# Substitutions in a nanobody against an ArpU family phage regulator

The target is an ArpU family phage transcriptional regulator from Lactobacillales.

Target sequence: MTTLLPDVDVEATKKNARRVLRQYSRLEREAGKNYSQRLTVEISDMPRGSASIKSTPIEDMVTKKVTAEKKVWEILEAIYLLPRLSKEILWYSYIDKDHWSVTKIARALDYSDKAIEKYKSRALIEFAEAYHAKQLTVYKMYD

Starting nanobody, numbered sequentially along its chain: EVQLVESGGGLVQAGGSLRLSCVASGIGSRLNMNAWYRQPPGNERDWVATIAGSSTRYADSVKGRFTVSRDNAKNTLYLQMNSLEPEDTATYYCWDMLREIWGQGTLVTVSS

Co-folded model of the target and the binder:
Amino acid sequence: MTTLLPDVDVEATKKNARRVLRQYSRLEREAGKNYSQRLTVEISDMPRGSASIKSTPIEDMVTKKVTAEKKVWEILEAIYLLPRLSKEILWYSYIDKDHWSVTKIARALDYSDKAIEKYKSRALIEFAEAYHAKQLTVYKMYD
Amino acid sequence: EVQLVESGGGLVQAGGSLRLSCVASGIGSRLNMNAWYRQPPGNERDWVATIAGSSTRYADSVKGRFTVSRDNAKNTLYLQMNSLEPEDTATYYCWDMLREIWGQGTLVTVSS
């Protein structure tokens, strides 16, 4: 049977999904940084009358924090759109600070390791389709 | 079988403050990705705030007045509500986004 629709390149798509999901811990740390204390100290050290002059290093840190916050929420929104089992598997695998093994997830959710590996592969494809910031799904080319 | 139980609601005068709590219980109940919603009388549930890890988001109507937080050791989600206004009157629900479970809600009434 020959399909008229492009097939998904499963391995390339999963690779793209993993690349995005692995950024989460770094982005979350950057999004969580508290710059208000540092901003207060830098403003306090400025001469009176220069409070309107912005420090470039502080502006870069605040911009980096806001950018990281946006990217964190793009990842979380894509996870939120997934079926419940897919959400849980990707959350424990990539978002939870402990980064659970397949075996730990399987025990927590009462599945076999093989079942969780299968469902995780599916969840990565589903994440790639739900992620709106850029296209992660890769299609095969047929001639 | 995860359960969410809200508490801390009550009657408060405009300008006042309340802190809501949501305790998660049951096997596998660890809080991860959670939100607060509210349902004003006769209206639909509206999103209020979301917390995931250290990242938070707020509805525009509550920014600067409400703070969502979490104590993972106590498995408890909090909503600190300051500068309350009569339009904040609603039943407040906590939501487990991963497990798709609602709590039963806690009523907040803000009088003029």
């Amino acid at each position: 049977m020959t399909t008229l629709l492009p097939d998904v390149d499963v391995e390339a798509t999963k690779k793209n999904a993993r690349r995005v999901l692995r950024q989460y811990s770094r982005l979350e740390r950057e999004a969580g940084k508290n710059y208000s204390q540092r901003l207060t100290v830098e403003i306090s050290d400025m001469p009176r009358g220069s409070a309107s002059i912005k420090s470039t290093p502080i502006e870069d840190m605040v911009t980096k924090k806001v950018t990281a916050e946006k990217k964190v929420w793009e990842i979380l929104e894509a996870i939120y759109l997934l079926p419940r089992l897919s959400k849980e598997i990707l959350w424990y695998s990539y978002i939870d600070k402990d980064h659970w093994s397949v075996t730990k997830i399987a025990r927590a959710l009462d599945y076999s390791d093989k079942a969780i590996e299968k469902y995780k592969s599916r969840a990565l494809i589903e994440f790639a389709e739900a992620y709106h910031a850029k296209q992660l799904t890769v299609y095969k080319m047929y001639d | 079988e995860v359960q969410l139980v809200e508490s801390g609601g009550g009657l408060v005068q405009a300008g006042g403050s309340l802190r809501l709590s949501c305790v998660a219980s049951g096997i596998g109940s660890r809080l991860n990705m959670n939100a607060w919603y509210r349902q004003p009388p006769g209206n639909e549930r509206d999103w209020v705030a979301t917390i995931a890890g250290s990242s938070t988001r707020y509805a525009d109507s509550v920014k600067g007045r409400f703070t969502v937080s979490r104590d993972n050791a106590k498995n408890t989600l909090y909503l600190q509500m300051n500068s309350l206004e009569p339009e904040d009157t609603a039943t407040y629900y906590c939501w487990d986004m991963l497990r798709e479970i609602w709590g039963q809600g806690t009523l907040v009434t803000v009088s003029s």

All structures and effects on binding described here are computed predictions, not measurements.

1. What happens with p.Arg57Trp, in the nanobody's CDR2? The result is a large predicted loss. In the parent sequence, which is the best design so far, Arg57 lies against the target's Trp73 and forms a salt bridge with its Glu77. Tryptophan is bulky, rigid and uncharged, so it cannot supply that bridge. The mutant has no reliable modelled pose, leaving its own contacts unknown, and Arg57 stays.

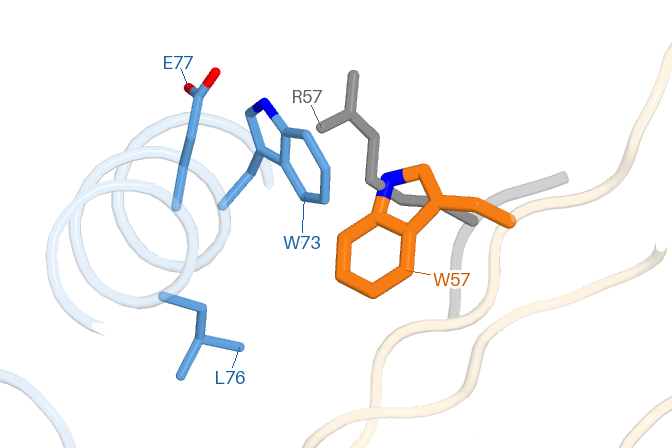
The p.Arg57Trp site near Trp73, Leu76 and Glu77, with the old side chain in gray, the new one in orange and target residues in blue. The close-ups each come from a single predicted structure, whose polar contacts are dashed; a bond that most other predictions lack is treated as absent in the text.

2. How does p.Met33Val fare in CDR1? The modelled interaction gets weaker, so Met33 is kept. Valine touches the target's Leu76 and Trp91 just as methionine does, but the surroundings shift. The binder's Ser54 loses both hydrogen bonds to target Glu28, and its Leu98 leaves target Lys87, although new contacts form with target Trp73, Tyr80 and Trp91. Valine branches close to the backbone, which may alter how the nanobody sits.

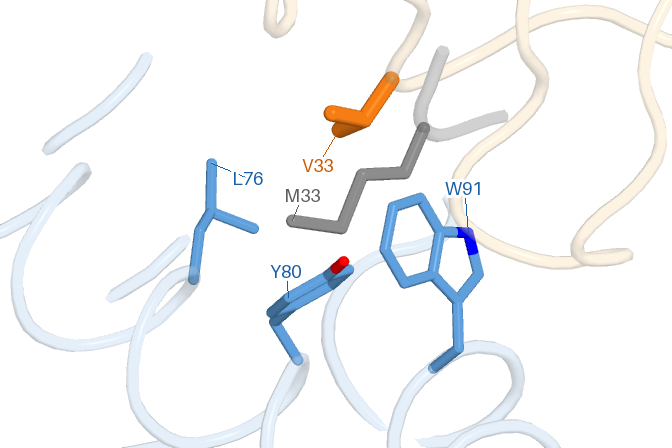
The p.Met33Val substitution beside target Leu76, Tyr80 and Trp91.

3. What does the neighbouring CDR1 substitution p.Asn32Tyr do? It makes the modelled interaction far weaker. The parent's Asn32 both rests on the target's Trp91 and hydrogen-bonds to it, whereas the mutant cannot be placed on the target with confidence. A plausible inference is that this site suits a short polar side chain and lacks room for a tyrosine ring. The parent sequence is unchanged.

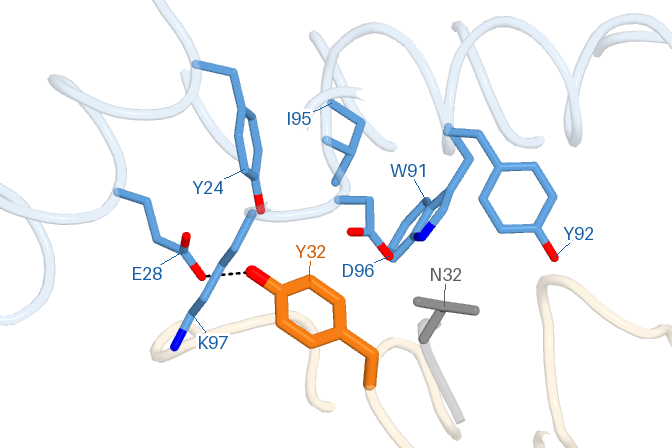
The p.Asn32Tyr site, with target residues including Trp91, Tyr92 and Asp96.

4. Does p.Arg99Lys, in CDR3, make a difference? Yes, it brings a predicted gain. Arg99 hydrogen-bonds to the target's Tyr92, while Lys99 instead forms a salt bridge with the target's Glu88. Both side chains are positive, but lysine's compact tip may be easier to position against that carboxylate. The binder's Met33 also loses its contact with target Leu76. This mutant becomes the parent sequence.

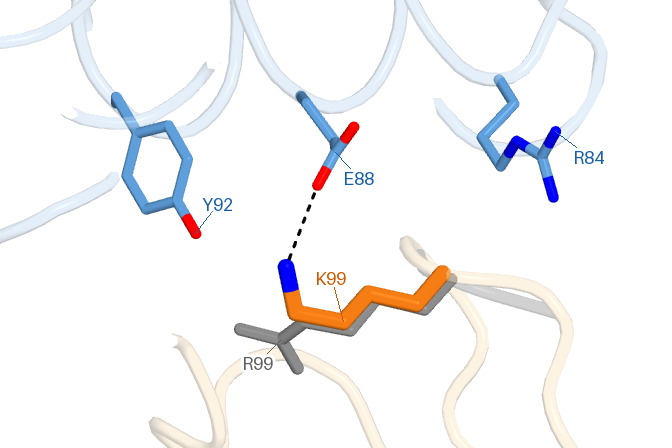
The p.Arg99Lys substitution among target Arg84, Glu88 and Tyr92.

5. What follows from p.Thr50Gln in CDR2? A large predicted loss follows, and Thr50 is retained. Threonine sits against the target's Trp73, but glutamine only grazes that ring despite its greater length. The binder's Lys99 gains a hydrogen bond to target Tyr92, which does not rescue the mutant. Threonine's compact shape and methyl group probably suit the aromatic surface better than a flexible chain ending in an amide.

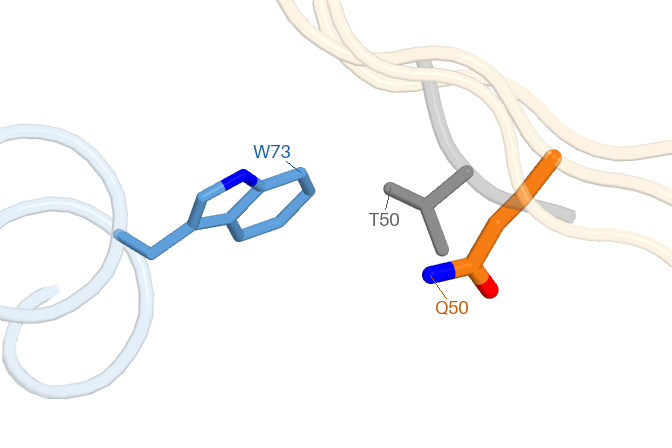
The p.Thr50Gln substitution next to target Trp73.

6. How does the model respond to p.Met33Ala in CDR1? Predicted binding is essentially unchanged. In the current parent, Met33 touches only Trp91 on the target, and alanine keeps that contact with a single methyl group. A long side chain therefore seems unnecessary here. The earlier loss with valine may reflect its branched shape, though it was tested in a different parent. With no gain from the swap, Met33 remains.

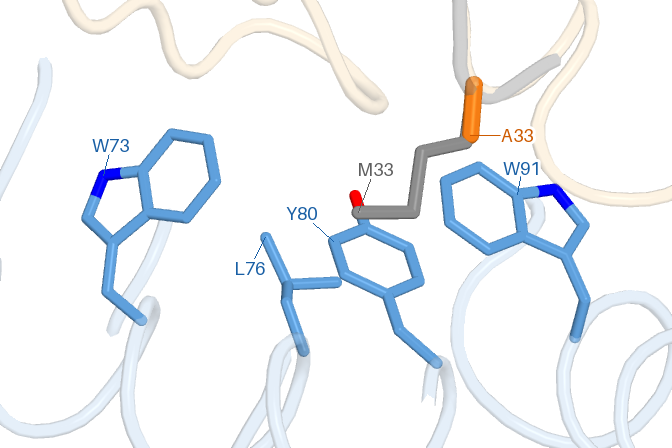
The p.Met33Ala site with target Trp73, Leu76, Tyr80 and Trp91.

7. What is the effect of p.Ser54Leu in CDR2? The modelled interaction is about as strong as before. Ser54 makes two hydrogen bonds to the target's Glu28, one of them through the backbone. Leucine keeps the backbone bond and replaces the other with packing against the same glutamate. Either the exchange is roughly even or the serine hydroxyl contributes little. The substitution is not carried forward.

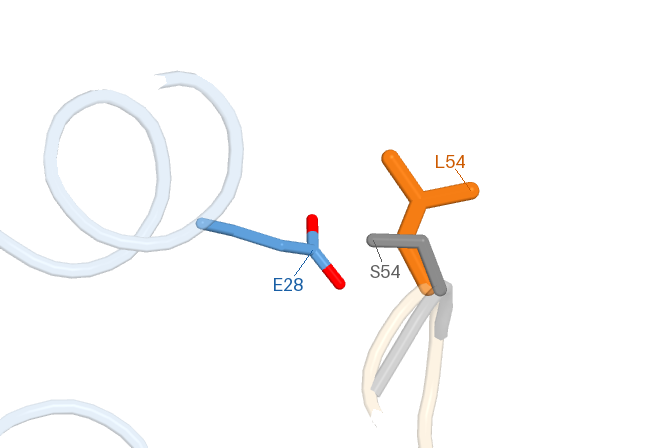
The p.Ser54Leu substitution beside target Glu28.

8. Where does p.Ala52Phe, also in CDR2, lead? It leads to a much weaker modelled interaction. Ala52 nestles against the target's Leu76 and Trp91, whereas phenylalanine contacts Leu76 and Trp73 and no longer meets Trp91. New contacts from binder Leu98 to target Glu88, and from binder Lys99 to target Tyr92, do not compensate. The ring is probably too large for the space alanine occupies, even though its neighbours are hydrophobic. Ala52 stays.

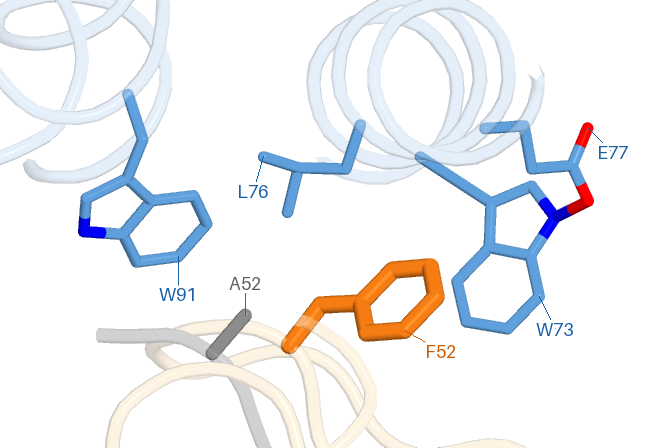
The p.Ala52Phe substitution among target Trp73, Leu76, Glu77 and Trp91.

9. What comes of p.Ser55Phe, further along CDR2? The modelled interaction gets stronger. Serine touches only the target's Trp73, but phenylalanine spreads across Glu28, Ala31, Glu69, Val72 and Trp73. It appears to cover a patch of helix surface that serine leaves open, including the carbon stems of two glutamates. Elsewhere, binder Trp95 gains a hydrogen bond to target Tyr80, while binder Ala52 loses target Leu76 and binder Ser54 loses its backbone bond to target Glu28. Phe55 joins Lys99 in the parent sequence.

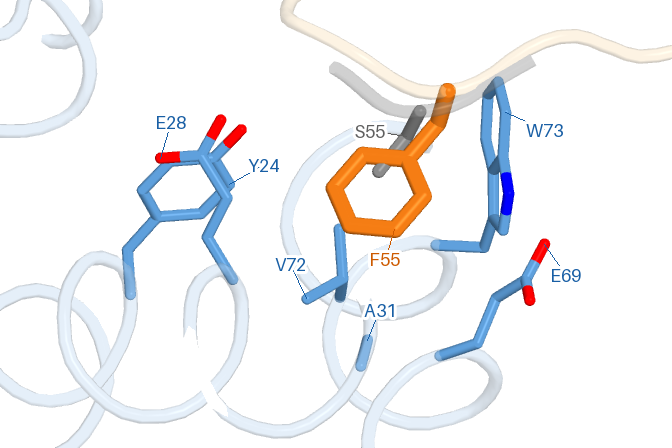
The p.Ser55Phe substitution with target Tyr24, Glu28, Ala31, Glu69, Val72 and Trp73.

10. How does p.Arg57His in CDR2 compare with this parent? It gives a predicted loss and is dropped. Histidine still lies against the target's Trp73, but the salt bridge to Glu77 disappears, as does the hydrogen bond from binder Trp95 to target Tyr80. Histidine is shorter than arginine and mostly neutral. Together with the tryptophan mutant, this suggests that position 57 needs both reach and positive charge.

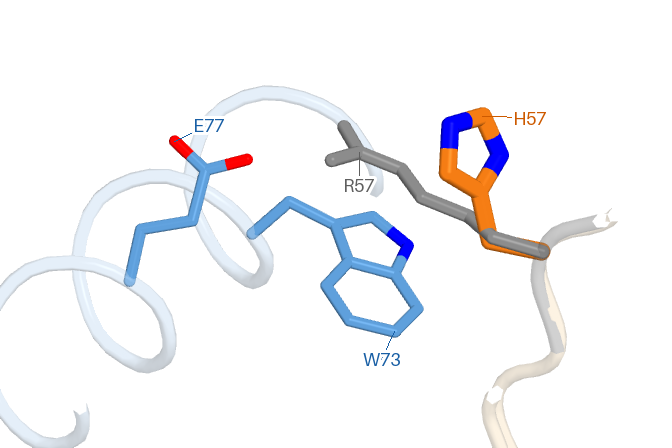
The p.Arg57His substitution near target Trp73 and Glu77.

11. What does p.Phe55His do in CDR2? It weakens the modelled interaction. Histidine keeps the target's Glu28, Val72 and Trp73 but gives up Ala31 and Glu69. The binder's Trp95 loses its bond to target Tyr80, while its Arg30 picks up a contact with target Trp100. A smaller, more polar ring seems to cover this patch less well, and the parent keeps Phe55.

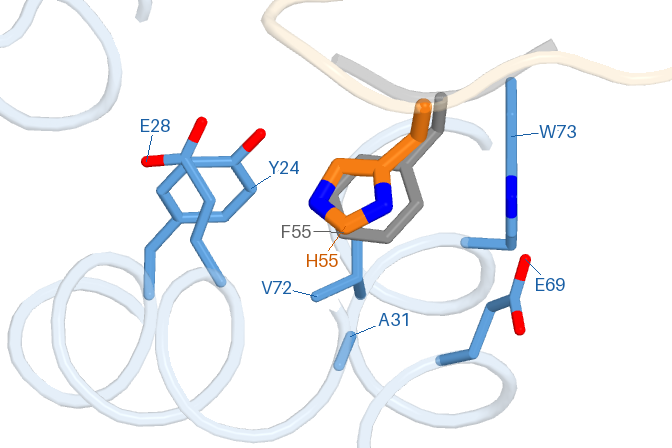
The p.Phe55His substitution with target residues including Glu28, Ala31, Glu69, Val72 and Trp73.

12. And what of p.Phe55Tyr at the same position? The outcome is a predicted loss, so Phe55 stays. Tyrosine preserves all of phenylalanine's packing partners and adds a hydrogen bond to the backbone of the target's Glu28, so the local contacts do not explain the result. The bond between binder Trp95 and target Tyr80 is lost, however. Accommodating the hydroxyl may shift the nanobody, or burying it may cost more than the new bond returns.

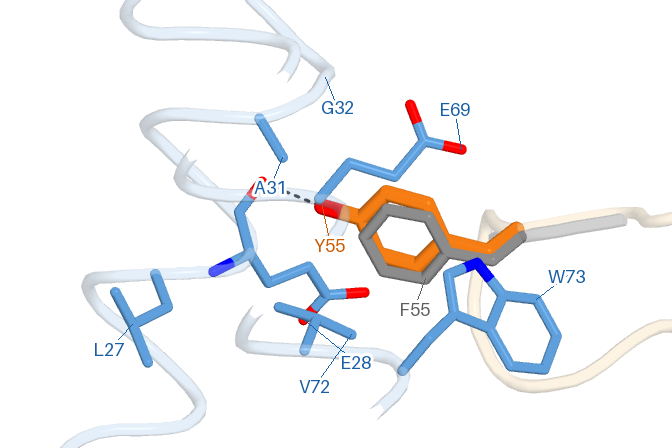
The p.Phe55Tyr substitution with target residues including Glu28, Ala31, Gly32, Val72 and Trp73.

13. How does p.Phe55Leu turn out? Predicted binding is weaker than the parent's, and the mutant is set aside. Leucine reaches the target's Ala31, Val72 and Trp73 but misses both Glu28 and Glu69. The binder's Ser54 recovers its backbone bond to target Glu28, while its Trp95 loses the bond to target Tyr80. Hydrophobicity alone seems insufficient here, and the breadth of a flat ring probably matters too.

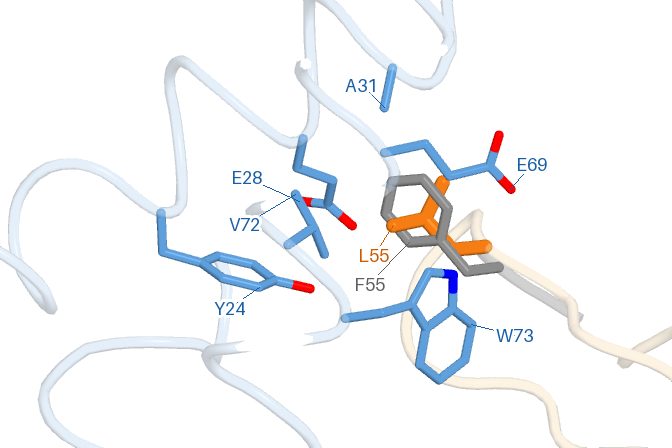
The p.Phe55Leu substitution with target residues including Glu28, Ala31, Glu69, Val72 and Trp73.

14. What is the consequence of p.Asn32Asp in CDR1? The model predicts a gain. Aspartate keeps asparagine's packing and hydrogen bond with the target's Trp91 and adds a hydrogen bond to Tyr92, which the binder's Arg30 now also touches. Nearly the same size as asparagine, it is a stronger hydrogen-bond acceptor. Its negative charge sits close to the target's Asp96, but the new contacts apparently outweigh any repulsion. Asp32 enters the parent sequence.

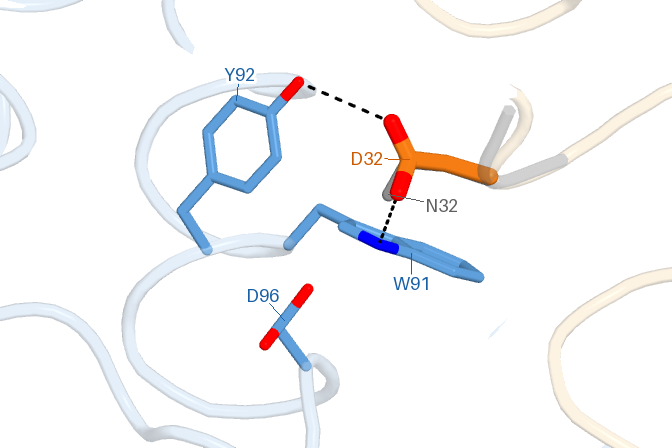
The p.Asn32Asp substitution beside target Trp91, Tyr92 and Asp96.

15. Does p.Ser54Gly in CDR2 change anything? The modelled interaction holds about level. Serine's hydrogen bond to the target's Glu28 is gone, and glycine makes no consistent contact with the target. Since leucine was also tolerated here, this side chain probably adds little, as often happens when water can replace a hydrogen bond. The parent retains Ser54.

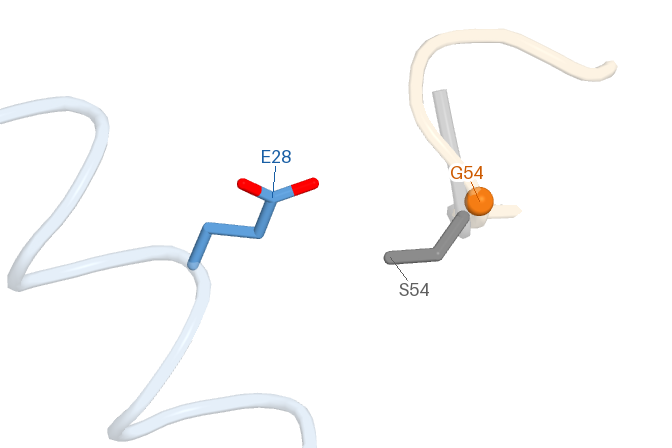
The p.Ser54Gly substitution next to target Glu28.

16. What results from p.Phe55Gly in CDR2? There is a predicted loss, and Phe55 is kept. The broad contact made by the ring shrinks to a glancing touch on the target's Trp73. The binder's Ser54 regains its backbone bond to target Glu28, but its Trp95 loses the bond to target Tyr80 and its Lys99 loses the salt bridge to target Glu88. These distant changes suggest that the ring helps steady the whole pose.

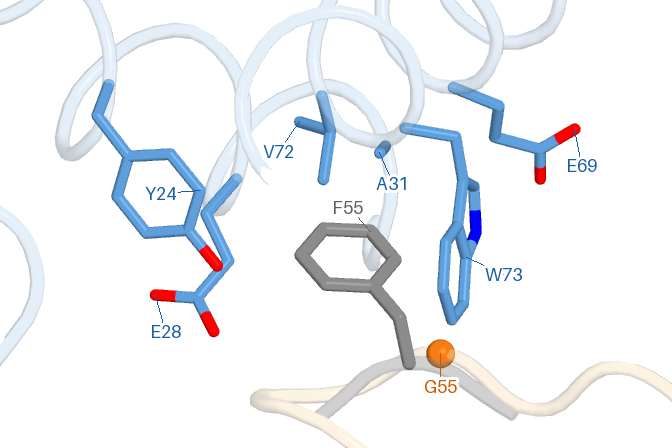
The p.Phe55Gly site with target residues including Glu28, Ala31, Glu69, Val72 and Trp73.

The best design overall is p.Asn32Asp + p.Ser55Phe + p.Arg99Lys. It shows a large predicted gain over the starting nanobody, and its interface is modelled with confidence.

Final sequence: EVQLVESGGGLVQAGGSLRLSCVASGIGSRLDMNAWYRQPPGNERDWVATIAGSFTRYADSVKGRFTVSRDNAKNTLYLQMNSLEPEDTATYYCWDMLKEIWGQGTLVTVSS

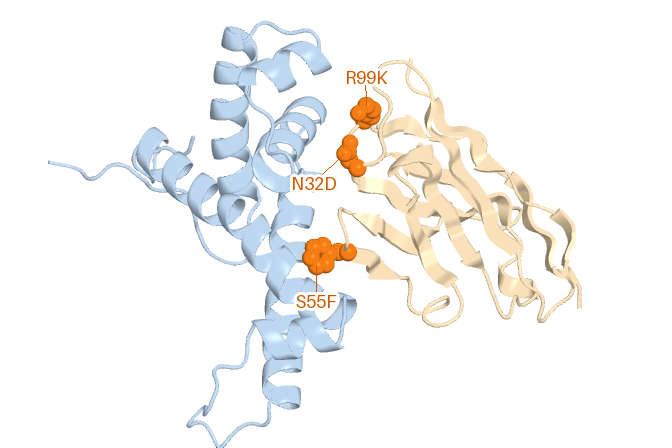
The whole final complex, with the target in pale blue, the binder in pale orange and the side chains that differ from the start as orange spheres.

What does this target want from a binder? The predictions favor close packing around its two helical tryptophans, Trp73 and Trp91, supported by well-placed charges. Around Trp73, they favor three binder residues: a compact threonine at 50, an arginine at 57 that reaches target Glu77, and a phenylalanine at 55 that covers the patch around target Ala31 and Val72. Around Trp91, they favor a small residue at binder position 52 and a short hydrogen-bond acceptor at 32, with aspartate the best of those tried. Lysine is preferred at binder position 99, where it pairs with target Glu88.

Other contacts in the final model were never tested by substitution. The binder's Arg30 and Glu100 form salt bridges with target Asp96 and Lys87, respectively. Binder Trp95 and Met97 engage target Tyr80, and binder Leu98 rests on target Lys87 and Trp91.

Binder position 54 appears permissive, and position 33 accepts methionine or alanine, though valine brings a predicted loss. The predictions argue against large rings at 32 and 52, glutamine at 50, removing the charge at 57, and replacing Phe55 with anything smaller or more polar.